Interviewer: The target is an N-acetyltransferase from Flavobacterium: MSTAKDTTFNVNEQQSRYELHVGEHTAIIDYIKKDDVLFMNHTEAPQALRGTGAAKKLVENALQHAANRGYKVVPNCSYVAKYITEHPEWQAVLADKTAM

The starting antibody Fv, with its heavy chain (HC) and light chain (LC) each numbered sequentially, is: VH: QVQLTESGPGLVAPSQSLSITCTVSGFSLTTYFVHWVRQPPGKGLEWLVVIWFLGTTYYNSALKSRLSISKDNSKSQVFLKMNSLQTDDTAMYYCARENSLDYWGQGTTLTVSS VL: DIELTQSPATLSVTPGDSVSLSCRASQSISKNLHWYQQKSHESPRLLIKYASKLESGIPSRFSGSGSGTDFTLSINSVETEDFGMYFCQQSFNVLSTFGGGTKLEIK

Designer: All the structures and outcomes here come from a structural model, so they are plausible predictions that no measurement has confirmed.

Interviewer: What does LC Y50V do?

Designer: It is predicted to be strongly deleterious. In the parent, LC Y50 in CDR-L2 hydrogen-bonds to the backbone of target N41 and rests against target H42. Valine has neither the hydroxyl nor the long, flat ring, so it probably cannot do either job. The complex has no reliable predicted arrangement, which leaves no new contacts to examine. The parent stays.

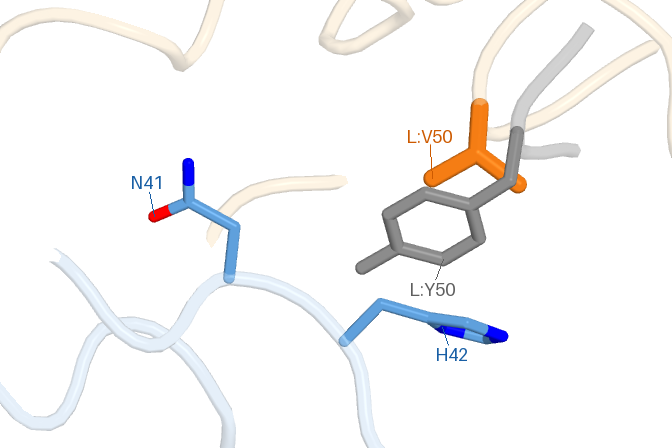
LC Y50V is shown near target N41 and H42, with the old side chain in gray, the new one in orange and target residues in blue. Throughout, dashed lines are the polar contacts of just the one model drawn; the text follows the consensus of the predictions, so the two can differ.

Interviewer: What about a polar residue there, LC Y50D?

Designer: This also scores far below the parent and is dropped, again with the antibody's placement uncertain. Aspartate can accept hydrogen bonds, but it is short and charged, and offers no ring to lay against target H42. Polarity alone does not seem to replace tyrosine.

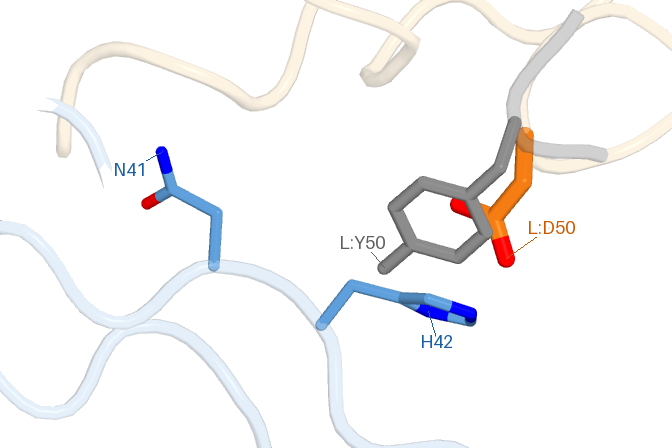
LC Y50D is shown with target N41 and H42.

Interviewer: How does HC T56S + LC Y50A fare?

Designer: The pair is predicted to be highly deleterious, so neither change is kept. HC T56, in CDR-H2, only grazes target K97 in the parent, and serine merely removes a methyl group. Alanine strips LC 50 of the ring and hydroxyl that meet target H42 and N41. No dependable binding mode emerges. The earlier designs make me suspect the alanine, but the changes are not separated here.

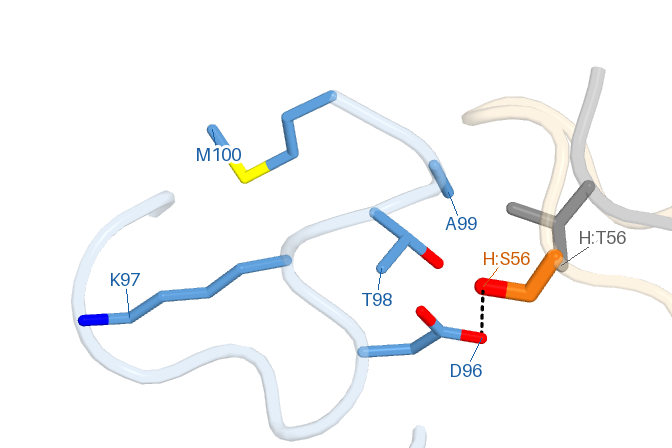
HC T56S is shown beside the target stretch from D96 to M100.

Interviewer: And LC V94S, in CDR-L3?

Designer: It scores below the parent, which we keep. The valine lightly brushes target V74, while the serine makes faint contact with target F39, V74 and N76. It gains no hydrogen bond, so a polar hydroxyl may be sitting unrewarded beside a largely hydrophobic patch.

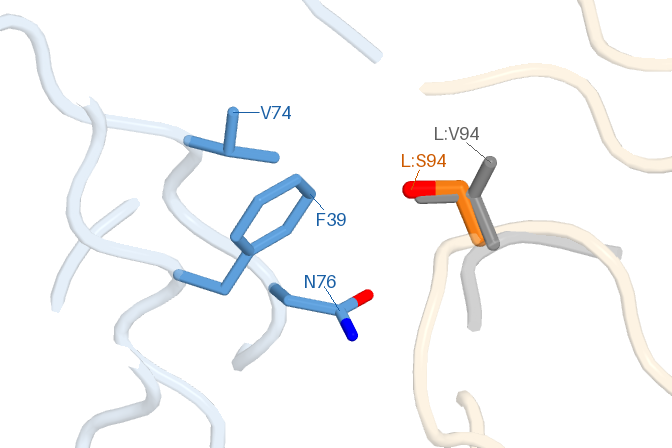
LC V94S is shown with target F39, V74 and N76.

Interviewer: What happens with HC L54G + HC T56N?

Designer: That design is predicted to be deleterious and is set aside. Neither leucine nor glycine at HC 54 has a lasting contact with the target, and asparagine at HC 56 skims target K97 much as threonine does. Elsewhere, LC N32 loses its hydrogen bond to target N41. Glycine might loosen CDR-H2, but the local contacts do not explain the result, and I cannot assign it to either change.

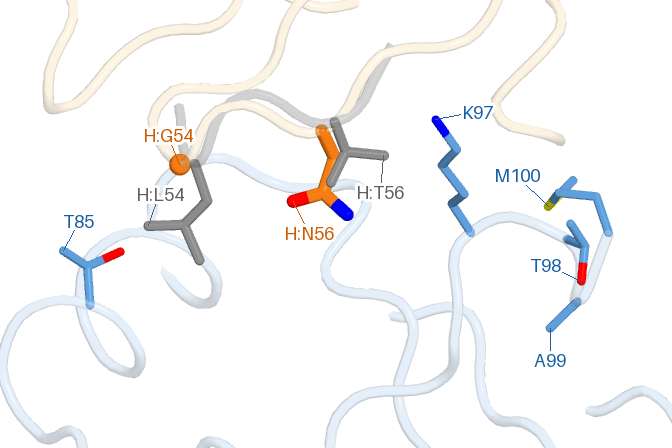
HC L54G + HC T56N is shown near target T85 and K97 to M100.

Interviewer: Suppose the only change is HC L54I?

Designer: It too scores below the parent and is not carried forward. Isoleucine just reaches target T85 and L94, where leucine has no consistent partner. Around it, HC F33 gains contact with target S78, HC F53 with target K82, and LC V94 with target N76. However, HC T31 leaves target K82, and LC N32 loses both its packing and its hydrogen bond with target N41. Branching closer to the backbone may shift how the antibody sits, costing more than it gains.

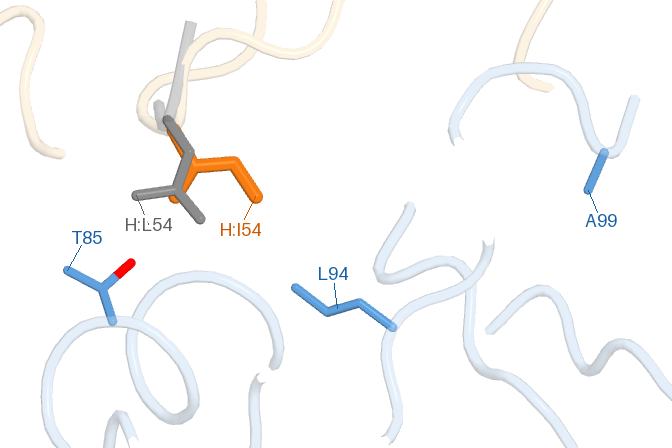
HC L54I is shown with target T85, L94 and A99.

Interviewer: What is the prediction for HC T31N, in CDR-H1?

Designer: It is predicted to be strongly beneficial, and this design becomes the parent. Asparagine lies against target K82, on a helix, just as threonine does. The differences are elsewhere: HC F33 picks up target S78, and HC W52 picks up target A99 and M100, while HC Y58 lets go of target K97. An amide is a reasonable neighbour for lysine, but no hydrogen bond between them appears in this design. Better seating of the HC loops may contribute, though the contact at HC 31 does not itself explain so large a gain.

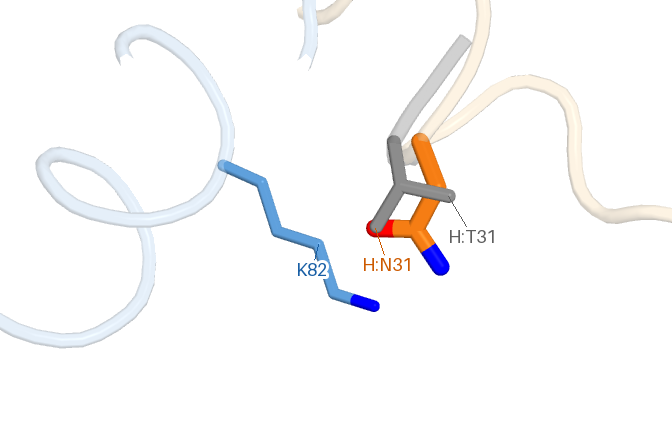
HC T31N is shown next to target K82.

Interviewer: How about LC Y50W + LC S91W?

Designer: It scores far below the new parent and is discarded. The complex cannot be placed with any confidence. Tryptophan keeps LC 50 aromatic, but its shape and hydrogen-bonding geometry differ from those of the tyrosine that meets target N41 and H42. LC S91, in CDR-L3, bonds through its backbone to target N76, and a bulky side chain could crowd that close approach. Either change, or both, could be responsible.

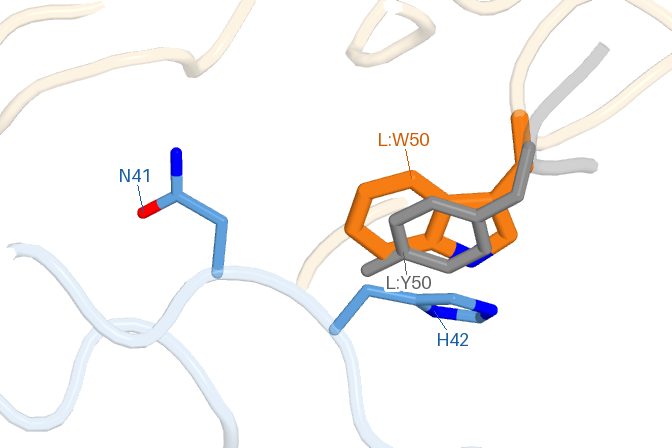
LC Y50W is shown with target N41 and H42.

Interviewer: What does HC F53V do in CDR-H2?

Designer: This change is predicted to be beneficial, so it joins HC T31N in the parent. Phenylalanine spreads across target S78, A81 and K82, whereas valine touches only A81. Yet HC N31 now hydrogen-bonds to target K82, and HC L54 settles against target T85, although HC W52 loses target V74. My inference is that the large ring holds its neighbours away from the helix. A smaller aliphatic side chain can touch less itself while letting them fit better.

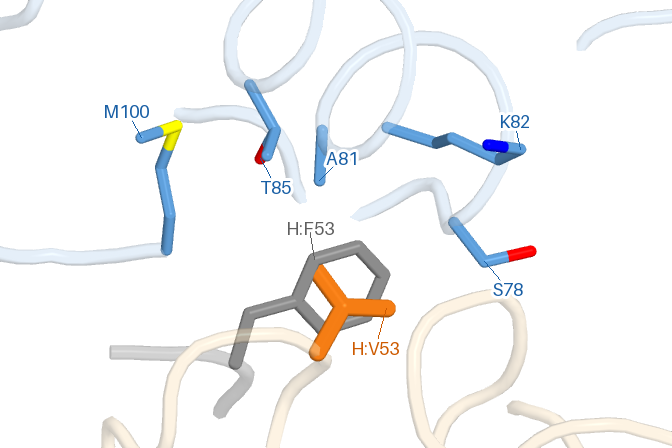
HC F53V is shown with target S78, A81, K82, T85 and M100.

Interviewer: And HC N99T, in CDR-H3?

Designer: The design scores far below the parent, so asparagine stays. HC N99 hydrogen-bonds to both the backbone and the side chain of target N76, which lies in a loop. Threonine keeps only the bond to the backbone, and the link between HC N31 and target K82 disappears too. An amide can donate and accept through separate atoms, and the shorter threonine probably cannot match that geometry.

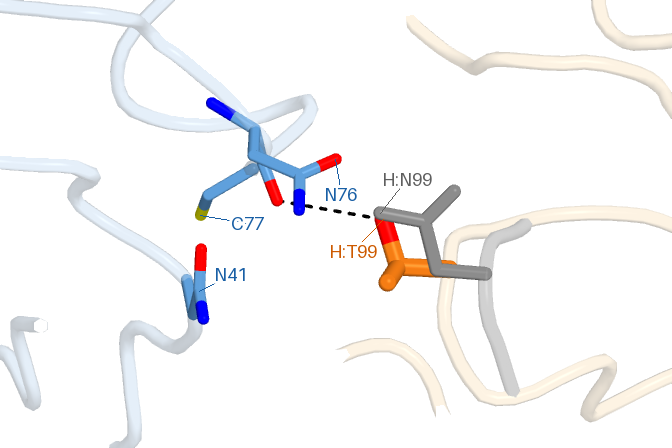
HC N99T is shown with target N41, N76 and C77.

Interviewer: What about exchanging one aromatic for another, with HC W52Y?

Designer: It is predicted to be severely deleterious, and the parent is unchanged. This CDR-H2 tryptophan covers target P75, N76, A99 and M100, bridging a loop and the end of the chain. Tyrosine gains a hydrogen bond to target N76 but gives up that packing, and HC N31 again loses its bond to target K82. The broad indole surface appears to be worth much more than the new polar contact.

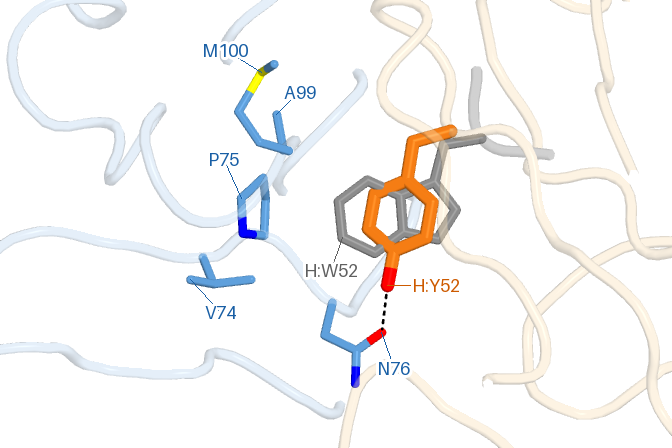
HC W52Y is shown with target V74, P75, N76, A99 and M100.

Interviewer: How does LC F92L compare?

Designer: It is predicted to be neutral and is not adopted. In this parent, LC F92 in CDR-L3 leans on target I32 and makes a backbone hydrogen bond to target N41. Leucine does the same. That suggests the aromatic ring is dispensable, and the backbone bond does not depend on it.

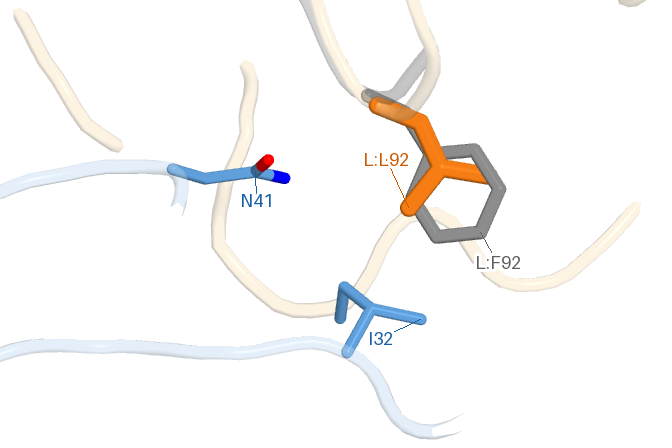
LC F92L is shown with target I32 and N41.

Interviewer: What comes of HC V53L + LC F92P?

Designer: Together they score above the parent, and both are carried forward. Leucine at HC 53 keeps target A81 and also reaches K82. Proline at LC 92 gives up target I32 but retains the backbone bond to target N41. LC S30 takes over the contact with target I32, while LC N93 comes to rest on target F39 and bonds through its backbone to target N76. LC N32 loses its hydrogen bond to target N41, so that loss is evidently not always decisive.

Leucine may supply reach without the bulk of a ring, and proline may hold CDR-L3 in a useful shape. Neither change appears alone, so the credit belongs to the pair.

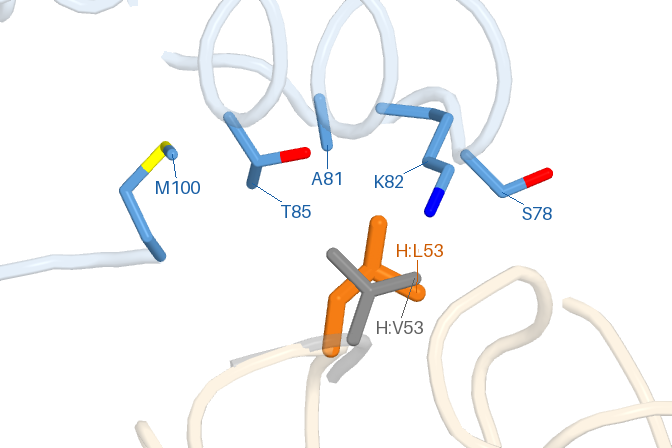
HC V53L is shown with target S78, A81, K82, T85 and M100.

Interviewer: What about the neighbouring position, with LC N93E?

Designer: It scores about level with the parent, which is retained. Glutamate preserves the contact with target F39 and the backbone bond to target N76, and it adds packing and a salt bridge with target K34. Charged groups pay a price for shedding water, which may cancel what the ion pair offers.

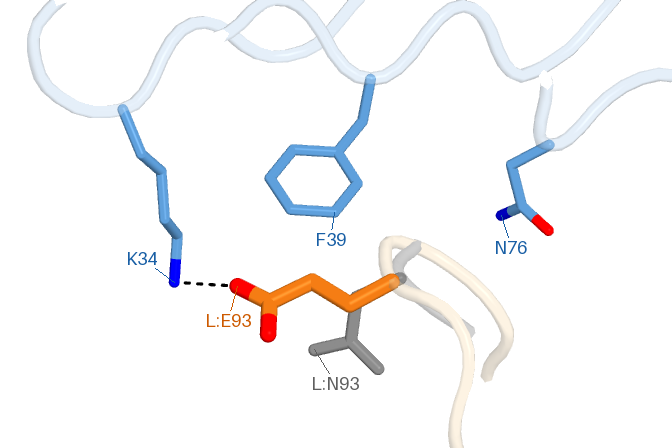
LC N93E is shown with target K34, F39 and N76.

Interviewer: And LC V94M?

Designer: That is predicted to be neutral, so valine remains. Valine only skims target F39, V74 and N76, while the longer methionine fits snugly against F39 and V74. Fixing such a flexible side chain in place may offset the closer packing. Given the earlier serine result, this position seems to prefer a hydrophobic residue without rewarding extra length.

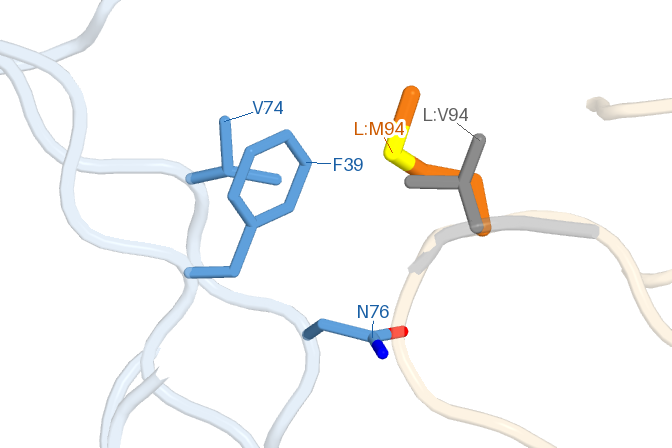
LC V94M is shown with target F39, V74 and N76.

Interviewer: Which design is best overall?

Designer: It is the one carrying HC T31N + HC F53L + LC F92P relative to the start. It scores far above the starting antibody, and its interface is predicted with confidence.

Its sequence is: VH: QVQLTESGPGLVAPSQSLSITCTVSGFSLTNYFVHWVRQPPGKGLEWLVVIWLLGTTYYNSALKSRLSISKDNSKSQVFLKMNSLQTDDTAMYYCARENSLDYWGQGTTLTVSS VL: DIELTQSPATLSVTPGDSVSLSCRASQSISKNLHWYQQKSHESPRLLIKYASKLESGIPSRFSGSGSGTDFTLSINSVETEDFGMYFCQQSPNVLSTFGGGTKLEIK

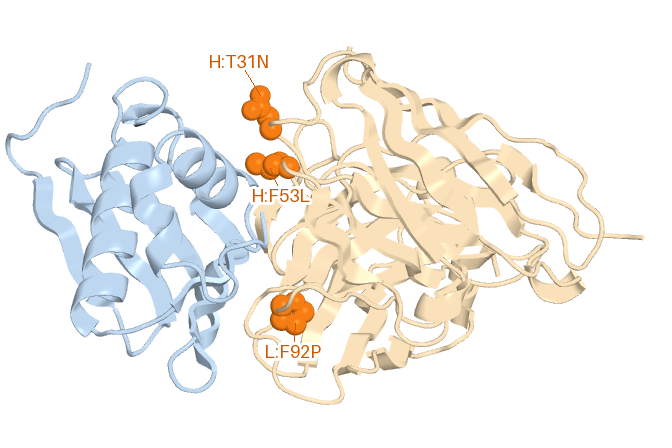
The whole final complex is shown with the target in pale blue, the binder in pale orange and the side chains that differ from the start as orange spheres.

Interviewer: What does this target want from a binder?

Designer: The predictions favor a binder that surrounds target N76. That means an asparagine at HC 99 for hydrogen bonding, a tryptophan at HC 52 and an aromatic at HC 33 for packing, and backbone bonds from LC 91 and LC 93. At target N41 and H42, they favor tyrosine at LC 50, since every design replacing it scores far lower.

Along the target helix, they favor asparagine at HC 31 beside K82 and a valine or leucine at HC 53 over A81. Proline suits LC 92, at least alongside HC L53, and LC 94 does best hydrophobic.

The final model also has HC E98 bonding to target S78, LC K53 forming a salt bridge with target E44, and the backbone of HC 54 to 56 holding target M100. LC K31 sits near the like-charged target R17. No design changes HC F33, HC E98, LC K53 or LC K31, so their importance is inferred from the structure alone.

The predictions argue against shrinking the anchors at LC 50, HC 52 and HC 99, and against isoleucine at HC 54 or serine at LC 94. They give no reward for the extra salt bridge from LC 93 or the closer packing from LC 94, and favor changes that keep the anchors in place while letting the surrounding loops fit.